Engineer: The target is a cupin domain-containing protein from Nostocales, possibly just one domain of it. The site is a patch of strands and adjoining loops, and the binder is an antibody Fv.

Target sequence: MQFSLVCLTADTEIPEHVASRNISVTVIEGRGVLTLEGREITLQPGVFVYIPASIPHALRALENLAFLHT

Starting design: VH: QVQLVQSGAEVKKPGASVKVSCKASGYTFTVYVLHWVRQAPGQGLEWMGNILDVVDDINYAEKFKNRVTMTRDTSISTAYMELSRLRSDDTAVYYCARNEGKPGIFYWGQGTLVTVSS VL: DIVMTQSPLSLPVTPGEPASISCRSSQNLQGRDGNNYLEWYLQKPGQSPQLLIYKGSNRASGVPDRFSGSGSGTDFTLKISRVEAEDVGVYYCFQALYFPLTFGQGTKVEIK

Co-folded model of the target and the binder:
């Protein structure tokens, strides 16, 4: 399994989508909002979110945001 | 305001490969999901796979998994779909298409006709 | 794979008439969030497809209000309240939840 570091500038949005595999988001720096299964999760350093395959999710950076994506 | 411009039509022999390009213009470096969809002459739409721009999250339809490679070169805002071991039933118009902002595939390229004939 | 079955496959219409296209999914397309991950597309002659409806019932930007989507779960309907000549083409439903993502076979709408 490969880790990717994703860096988004403030106000960048990842539109709602699904993935064919299970994924995770681990926040390193900054703030954002992850929408998962109709609920919002505040993203801040140290937050870990697990996203199962075929579950719709979206993400918005509130500040410059850095997270690990697996 | 986003435009997707694809490479020109191609004629290939069975057994060859084709690489179709899809260049985005406008505000093209927003995060998006890019899909590849094909349409054989007189037939319906067939989803081939997609790629999420900011991560290595590539999803291939099982039918194409062993013959298709989807890549991107962000330095020139261009995505590629390569289909190998071509056969006559791969003759189709190939579309790149992406969502932006809202759900649904709102932006579509003009299509690239690939003809596979001996 | 999820099979998307459209009915009818051919729909001749007279301008001004209503039209209705059915789409059935082999699996439930309603997510836990309550949304239906079903889209409708129109491909006019000689053109790329265009999005009409997303999430079962929401019109995409620029789509006239004579187009409406309804249904839930496995059964969905696209309605055109009054067909216009510019509405001819092939209509596709598309499920956007389970891989591989799949289109219906298409419904050809044409003026009789």
């Amino acid at each position: 399994m490969q880790f990717s570091l994703v860096c988004l500038t403030a106000d960048t949005e990842i539109p709602e989508h699904v993935a064919s595999r299970n994924i995770s988001v681990t926040v390193i720096e900054g703030r954002g909002v992850l929408t998962l299964e109709g609920r919002e999760i505040t993203l801040q350093p140290g937050v870990f979110v697990y996203i199962p395959a075929s579950i719709p999710h979206a993400l918005r950076a509130l500040e410059n945001l850095a997270f690990l994506h697996t | 305001q986003v435009q997707l411009v694809q490479s020109g039509a191609e004629v290939k022999k069975p057994g060859a490969s084709v690489k179709v390009s899809c260049k985005a213009s406008g505000y093209t470096f927003t995060v998006y999901v890019l899909h590849w969809v094909r349409q054989a002459p007189g037939q319906g739409l067939e989803w081939m796979g997609n790629i999420l721009d900011v991560v290595d999250d590539i999803n291939y339809a099982e039918k194409f998994k062993n013959r298709v490679t989807m890549t991107r070169d962000t330095s020139i805002s261009t995505a590629y779909m390569e289909l190998s071991r071509l056969r006559s039933d791969d003759t189709a118009v190939y579309y790149c298409a992406r969502n932006e902002g809202k759900p649904g595939i709102f932006y579509w390229g003009q299509g690239t006709l690939v003809t596979v004939s001996s | 794979d999820i099979v998307m079955t459209q009915s009818p496959l051919s729909l001749p219409v007279t301008p001004g008439e209503p039209a209705s296209i059915s789409c059935r999914s082999s699996q439930n397309l309603q997510g836990r969030d309550g949304n239906n991950y079903l889209e409708w597309y129109l491909q006019k002659p000689g053109q790329s497809p265009q999005l009409l409806i997303y999430k079962g019932s929401n019109r995409a930007s620029g789509v006239p209000d004579r187009f409406s989507g309804s249904g839930s779960g496995t059964d969905f309907t696209l309605k055109i309240s009054r067909v216009e000549a510019e509405d001819v083409g092939v209509y596709y439903c598309f499920q956007a939840l389970y891989f591989p993502l799949t289109f219906g076979q298409g419904t050809k709408v044409e003026i009789k």

Analyst: Every structure and outcome here is a computational prediction, and none is an assay result. Numbering runs sequentially along each chain. In the starting model, the heavy chain rests mostly hydrophobic side chains against target Val6, Ile14, Pro15, His17 and His69. The light chain meets target Glu16 and Glu37, the loop from Val18 to Ser20, and Ser54 and Pro56. Each step is compared with the incumbent, the best design so far.

Engineer: What happens with heavy-chain p.Leu52Tyr and p.Asp56Glu, both in CDR-H2?

Analyst: The pair is predicted to be damaging, so the starting design stays. The tyrosine keeps leucine's contact with target His17 and adds a hydrogen bond to it. The aspartate grazes target Gln2, Ser4 and Arg21, whereas the longer glutamate finds no lasting partner. These contacts do not readily explain the decline.

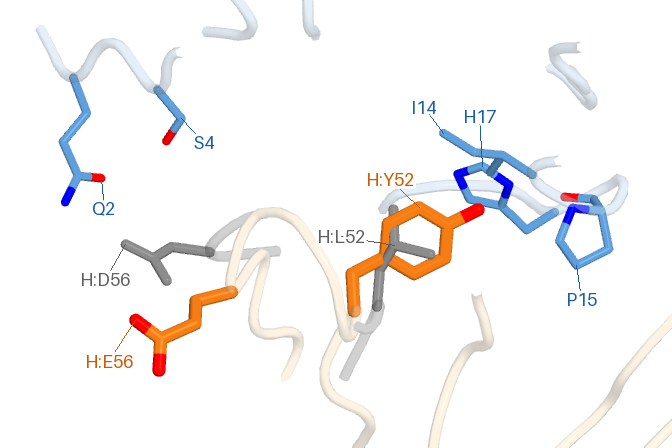
Heavy-chain p.Leu52Tyr and p.Asp56Glu, with old side chains in gray, new ones in orange, and target Gln2, Ser4 and His17 in blue. Each close-up shows one of several predicted models, with close polar atoms joined by dashes; the discussion ignores those that don't recur across predictions.

Engineer: And heavy-chain p.Tyr32Phe in CDR-H1 with p.Val55Thr in CDR-H2?

Analyst: They are predicted to be tolerated, with no real change, and are not kept. Either aromatic ring only brushes target Pro15. Threonine, shaped much like valine, preserves the contact with target His69, which also gains a hydrogen bond from heavy-chain Asp57.

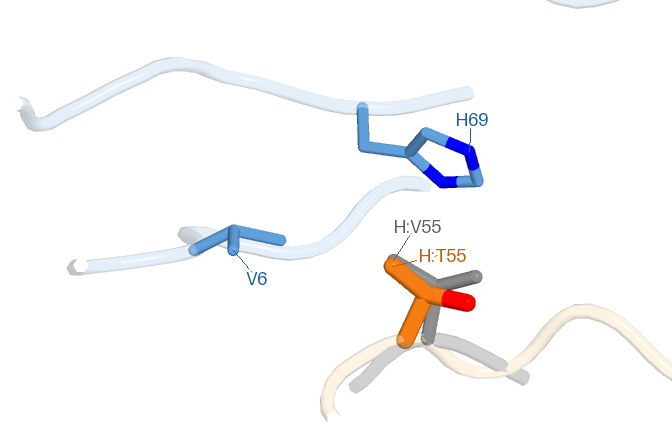
Heavy-chain p.Val55Thr beside target Val6 and His69.

Engineer: What about light-chain p.Arg32Asn in CDR-L1 and p.Leu97Ala in CDR-L3?

Analyst: This step is predicted to be severely damaging. It removes the arginine that forms a salt bridge with target Glu37 and the leucine that lies against target Pro56. Either loss could matter, but the variant cannot be placed reliably, so its contacts are unknown.

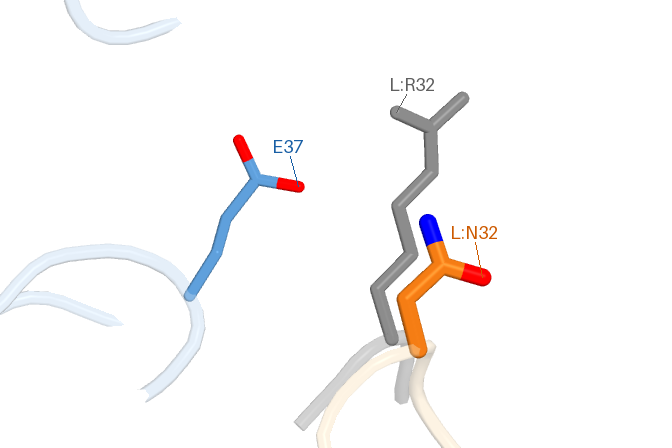
Light-chain p.Arg32Asn near target Glu37, overlaid on the earlier design's pose.

Engineer: How do light-chain p.Tyr37Lys in CDR-L1 and p.Tyr98Ser in CDR-L3 fare?

Analyst: Together they are predicted to be severely damaging. In the incumbent, these tyrosines meet target Pro56 and Ser54, respectively. Neither replacement offers a broad ring face, though with no dependable model of this complex, that explanation is tentative.

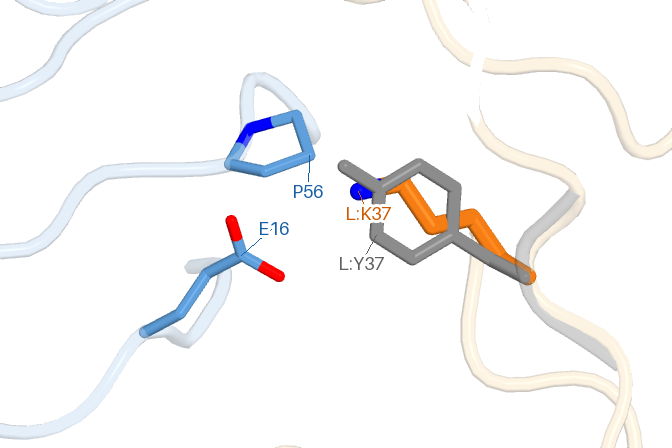
Light-chain p.Tyr37Lys near target Glu16 and Pro56, overlaid on the earlier design's pose.

Engineer: What of heavy-chain p.Lys102Leu in CDR-H3 with light-chain p.Asp33Asn in CDR-L1?

Analyst: The combination is predicted to be strongly advantageous and becomes the incumbent. Light-chain Asp33 holds a negative charge close to target Glu16, and asparagine removes that charge while still touching target Glu37. Light-chain Tyr37 gains a hydrogen bond to target Glu16, and heavy-chain Val54 now meets target Ile14. Heavy-chain position 102 has no stable contact before or after. Relief of repulsion is the likely reason, although the edits are not tested separately.

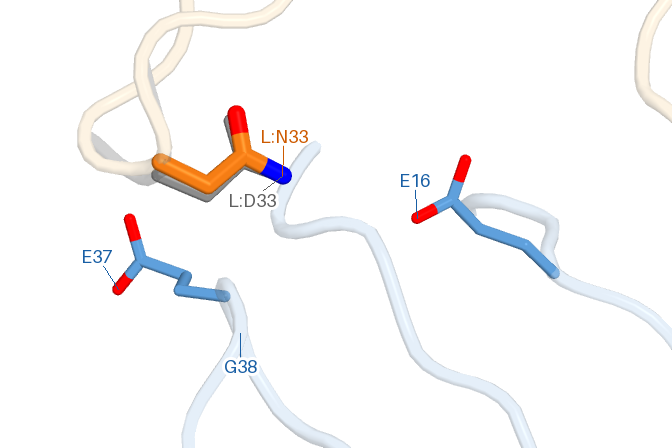
Light-chain p.Asp33Asn beside target Glu16, Glu37 and Gly38.

Engineer: On that background, what do heavy-chain p.Asp56Asn and p.Asp57Arg do in CDR-H2?

Analyst: They are predicted to be severely damaging. The asparagine loses faint contacts with target Met1 and Ser4. Where heavy-chain Asp57 only skims the surface, arginine hydrogen-bonds to target His17 and His69 and presses on Ala19 and Ile23, but brings positive charge near target Arg21. Heavy-chain Tyr32 and Val33 also let go of target Pro15 and His17. Repulsion and a disturbed CDR-H1 may outweigh the new bonds.

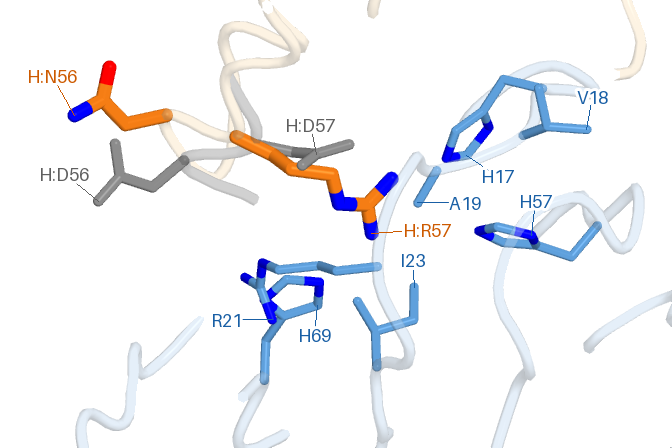
Heavy-chain p.Asp57Arg and p.Asp56Asn with target His17, Ala19, Arg21, Ile23 and His69.

Engineer: And heavy-chain p.Asp57Phe with light-chain p.Phe99Met in CDR-L3?

Analyst: This pairing, too, is predicted to be severely damaging. The new ring lies against target Ala19, Arg21, Ile23 and His69, and methionine retains the contacts with target Val18 through Ser20. Despite small gains nearby, heavy-chain Tyr32 and Val33 again lose their partners, and light-chain Leu97 loses its backbone hydrogen bond to target Ser54. Bulk at heavy-chain position 57 may shift how the antibody sits.

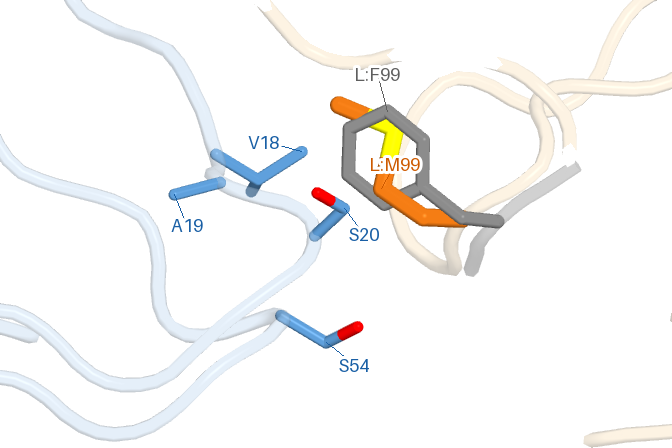
Light-chain p.Phe99Met beside target Val18, Ala19 and Ser20.

Engineer: What follows from heavy-chain p.Asn59Gln in CDR-H2 and light-chain p.Leu97Ser?

Analyst: These edits are predicted to be damaging. Glutamine keeps the hydrogen bond to the backbone of target Ser20 but loses the one to its side chain. The small serine gives up leucine's contact with target Pro56 and the backbone bond to target Ser54. Light-chain Tyr37 also parts from target Glu16, suggesting a looser light-chain fit.

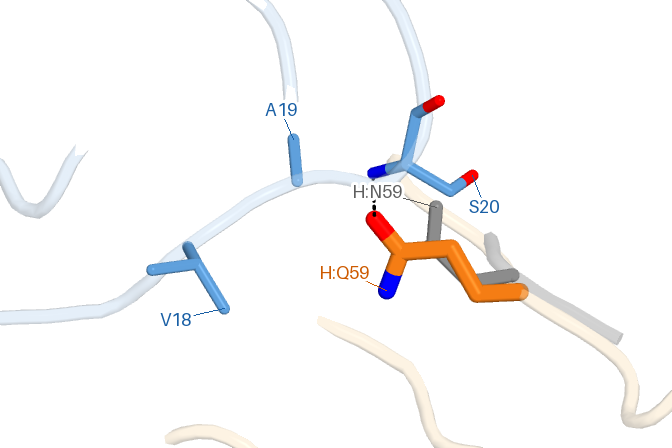
Heavy-chain p.Asn59Gln beside target Ala19 and Ser20.

Engineer: Suppose heavy-chain p.Leu52Tyr comes with heavy-chain p.Val55Asn?

Analyst: That is predicted to be severely damaging. Tyrosine keeps the contacts with target Ile14 and His17 and again hydrogen-bonds to the histidine. Asparagine trades valine's packing against target Phe67 and His69 for a hydrogen bond to the latter, while heavy-chain Tyr32 and Val33 disengage. The added polar bonds apparently do not repay the lost packing.

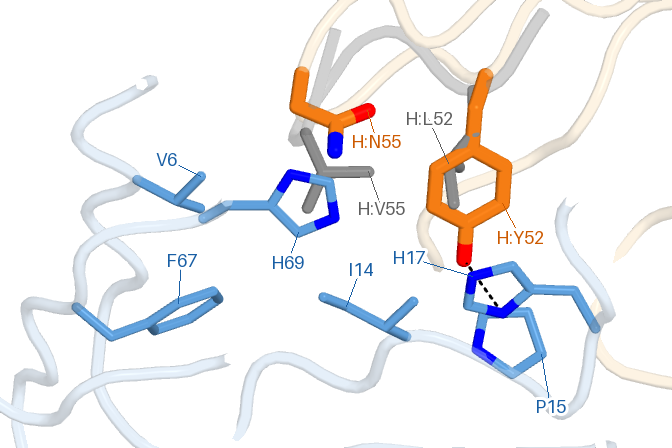
Heavy-chain p.Val55Asn and p.Leu52Tyr with target Ile14, His17, Phe67 and His69.

Engineer: And heavy-chain p.Leu52Tyr with light-chain p.Tyr98Val?

Analyst: Again the step is predicted to be severely damaging. It enlarges the side chain facing target Ile14 and His17 and removes the ring beside target Ser54. No trustworthy arrangement emerges for the variant, so the contacts cannot say which matters more.

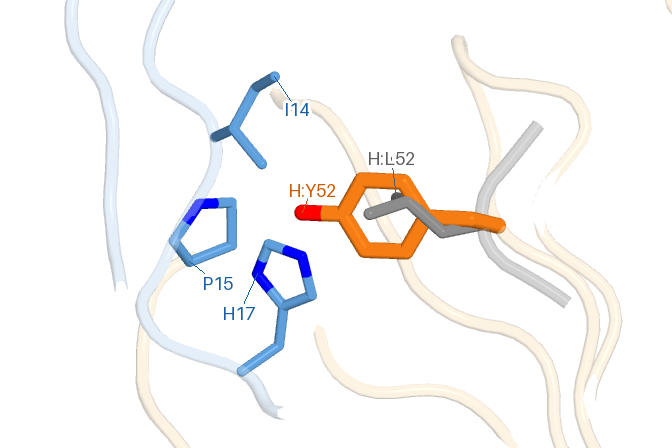
Heavy-chain p.Leu52Tyr with target Ile14, Pro15 and His17.

Engineer: How about heavy-chain p.Val54Ala in CDR-H2 and light-chain p.Tyr98His?

Analyst: The two are predicted to be severely damaging. Alanine loses valine's contact with target Ile14 and merely grazes Val6 and Leu8, while histidine does not hold tyrosine's place against target Ser54. The heavy-chain Tyr32 contact and the light-chain Leu97 backbone bond disappear too. Both replacements may be too small to fill their spaces.

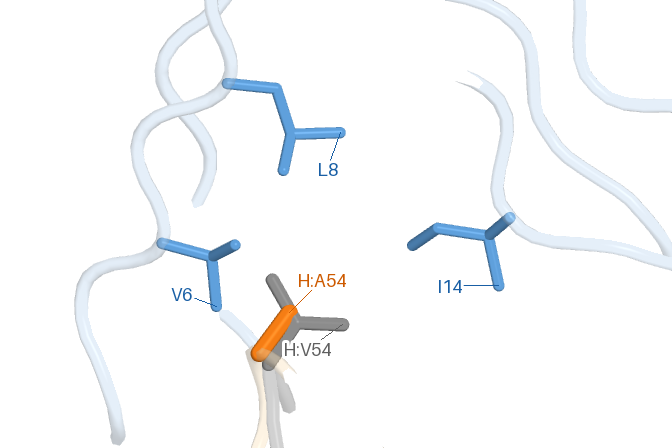
Heavy-chain p.Val54Ala beside target Val6, Leu8 and Ile14.

Engineer: What do light-chain p.Arg32Gln and p.Phe99Lys give?

Analyst: They are predicted to be severely damaging. Neutral glutamine cannot reproduce the salt bridge with target Glu37, and lysine puts a charge where a nonpolar ring covers target Val18, Ala19 and Ser20. This is reasoning from chemistry, since the variant's placement is uncertain.

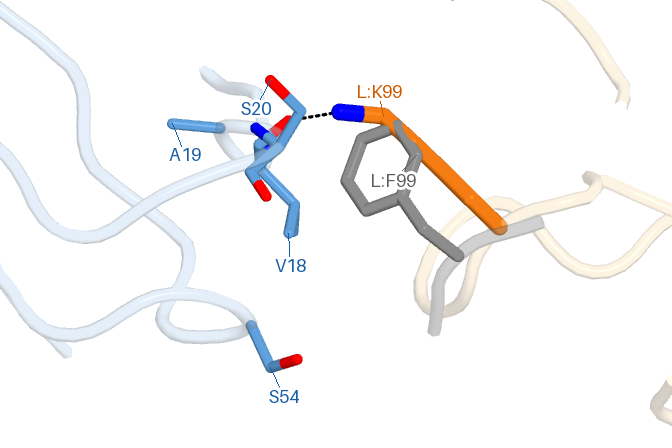
Light-chain p.Phe99Lys with target Val18, Ala19 and Ser20.

Engineer: And heavy-chain p.Gly101Arg in CDR-H3 with light-chain p.Leu97Phe?

Analyst: This step is predicted to be damaging. Glycine only brushes target Pro15, whereas arginine reaches target Glu13 for a salt bridge. Phenylalanine still meets target Pro56, but the backbone bond to target Ser54 goes. That loss, or the loss of glycine's flexibility, may cost more than the bridge returns.

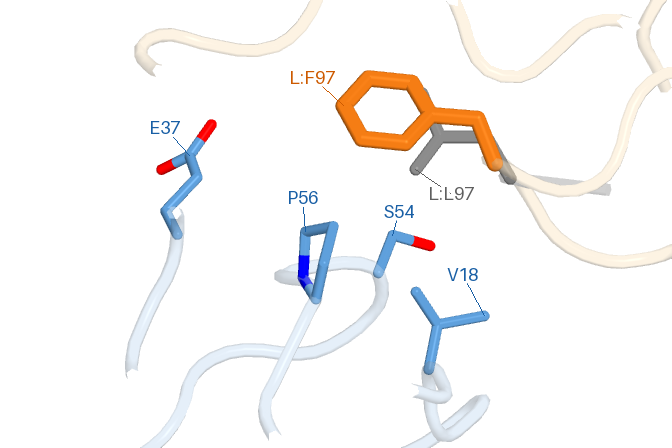
Light-chain p.Leu97Phe beside target Ser54 and Pro56.

Engineer: What happens with heavy-chain p.Asp57Trp and light-chain p.Arg32His?

Analyst: Jointly they are predicted to be severely damaging. Tryptophan adds bulk where aspartate skims target Val18, Ala19 and Arg21, and histidine, shorter and mostly neutral, is probably a poor substitute for arginine opposite target Glu37. The modelled complex is too uncertain to reveal new contacts.

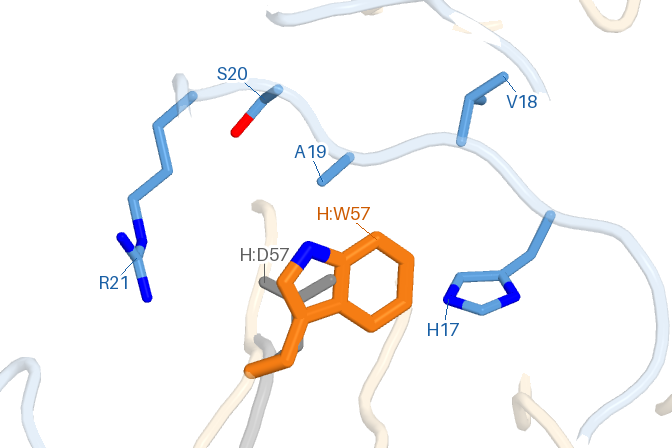
Heavy-chain p.Asp57Trp near target His17 through Arg21, overlaid on the earlier design's pose.

Engineer: How do heavy-chain p.Leu52Asn and light-chain p.Lys55Arg, the latter in CDR-L2, fare?

Analyst: The pair is predicted to be severely damaging. Arginine preserves lysine's salt bridge with target Glu16. Asparagine, however, loses target Ile14 and scarcely reaches His17, and heavy-chain Tyr32 and Val54 lose their packing as well. The missing leucine looks the likelier cause.

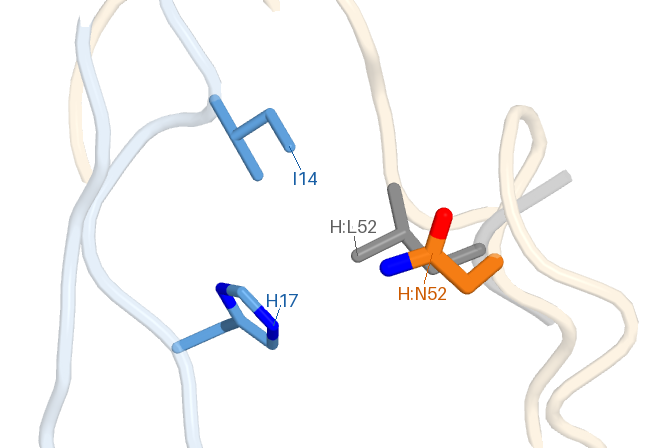
Heavy-chain p.Leu52Asn beside target Ile14 and His17.

Engineer: What about light-chain p.Asn33Arg and p.Tyr37Asp?

Analyst: They are predicted to be tolerated, about level with the incumbent, which stays. Arginine keeps the contact with target Glu37 and adds a hydrogen bond to its backbone. Aspartate loses tyrosine's hold on target Glu16 and only grazes Pro56, and heavy-chain Asn59 loses its bond to the backbone of target Ser20. Gains and losses may offset each other.

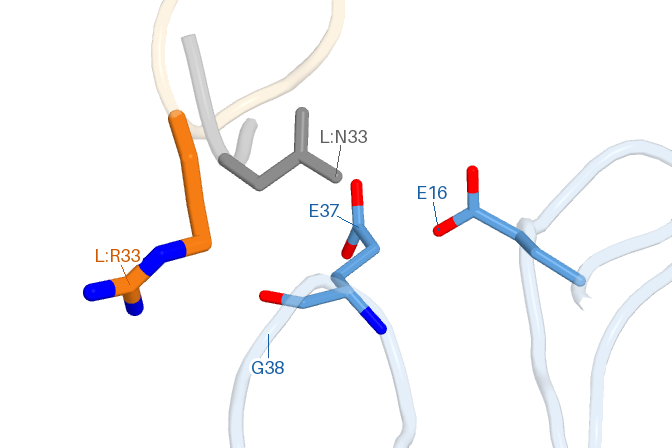
Light-chain p.Asn33Arg beside target Glu16, Glu37 and Gly38.

Engineer: And heavy-chain p.Val55Ala with p.Asn59Gln?

Analyst: This step is predicted to be tolerated but neutral, so it is not carried forward. Alanine keeps target His69 and loses Phe67, while glutamine touches target Ala19 and Ser20 without asparagine's hydrogen bonds. Heavy-chain Val54 picks up target Val6. Because glutamine is acceptable here, light-chain p.Leu97Ser becomes the likelier source of damage in their earlier pairing.

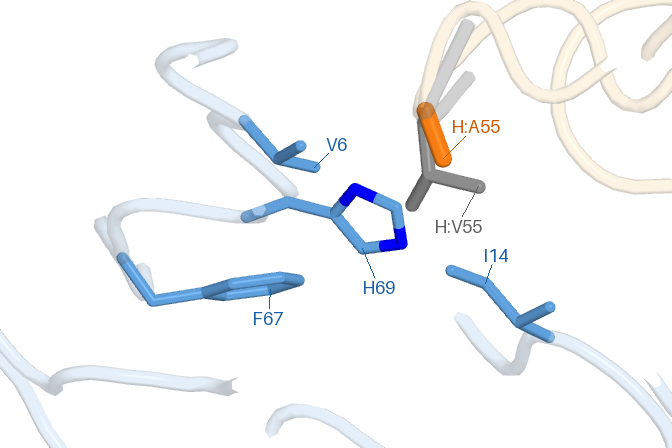
Heavy-chain p.Val55Ala with target Val6, Phe67 and His69.

Engineer: What of heavy-chain p.Thr28Asn in CDR-H1 with heavy-chain p.Asp56Asn?

Analyst: These edits are predicted to be advantageous, and both enter the incumbent. Heavy-chain Asn28 brushes target Thr12, where threonine has no lasting contact. Heavy-chain Asn56 grazes target Gln2 and Ser4 instead of Met1 and Ser4. Such faint contacts do not explain the gain. The result does suggest that heavy-chain p.Asp57Arg is the harmful partner in the earlier step with p.Asp56Asn.

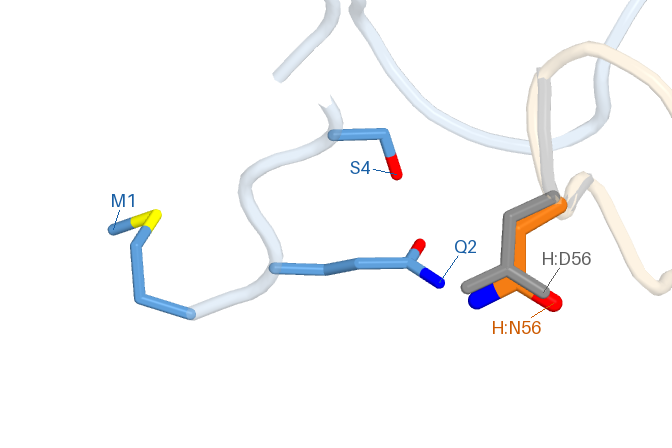
Heavy-chain p.Asp56Asn beside target Met1, Gln2 and Ser4.

Engineer: Which design is best overall?

Analyst: The one carrying heavy-chain p.Thr28Asn, p.Asp56Asn and p.Lys102Leu with light-chain p.Asp33Asn. It is predicted to be far better than the start, and its interface is modelled with confidence.

Final design: VH: QVQLVQSGAEVKKPGASVKVSCKASGYNFTVYVLHWVRQAPGQGLEWMGNILDVVNDINYAEKFKNRVTMTRDTSISTAYMELSRLRSDDTAVYYCARNEGLPGIFYWGQGTLVTVSS VL: DIVMTQSPLSLPVTPGEPASISCRSSQNLQGRNGNNYLEWYLQKPGQSPQLLIYKGSNRASGVPDRFSGSGSGTDFTLKISRVEAEDVGVYYCFQALYFPLTFGQGTKVEIK

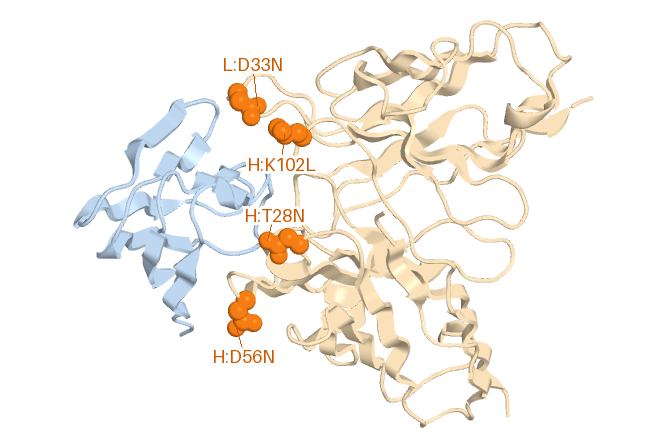
The whole final complex, with the target pale blue, the binder pale orange, and side chains that differ from the start as orange spheres.

Engineer: So what does this target want from a binder?

Analyst: Around target Glu16 and Glu37, the predictions favor positive partners, light-chain Lys55 and Arg32, and a neutral or positive residue at light-chain position 33. In CDR-L3 they favor light-chain Leu97 against target Pro56, an aromatic light-chain Tyr98 by target Ser54, and light-chain Phe99 over target Val18 through Ser20.

On the heavy chain, they favor medium-sized aliphatic side chains, Leu52 and Val54, against target His17 and Ile14, with heavy-chain Val31, Tyr32 and Val33 seated alongside. There is some latitude at heavy-chain positions 55 and 59 and light-chain position 37, depending on the replacement and its companion edit. The favored design also has uncharged residues at the rim, at heavy-chain positions 28, 56 and 102.

The predictions disfavor bulk at heavy-chain position 57, tyrosine or asparagine at heavy-chain position 52, and replacing light-chain Arg32 or the CDR-L3 contact residues. Since the edits all come in pairs, each single-position preference is an inference. Overall, the predictions favor removing a like-charge conflict while preserving the existing packing, and they do not reward new hydrogen bonds that come at that packing's expense.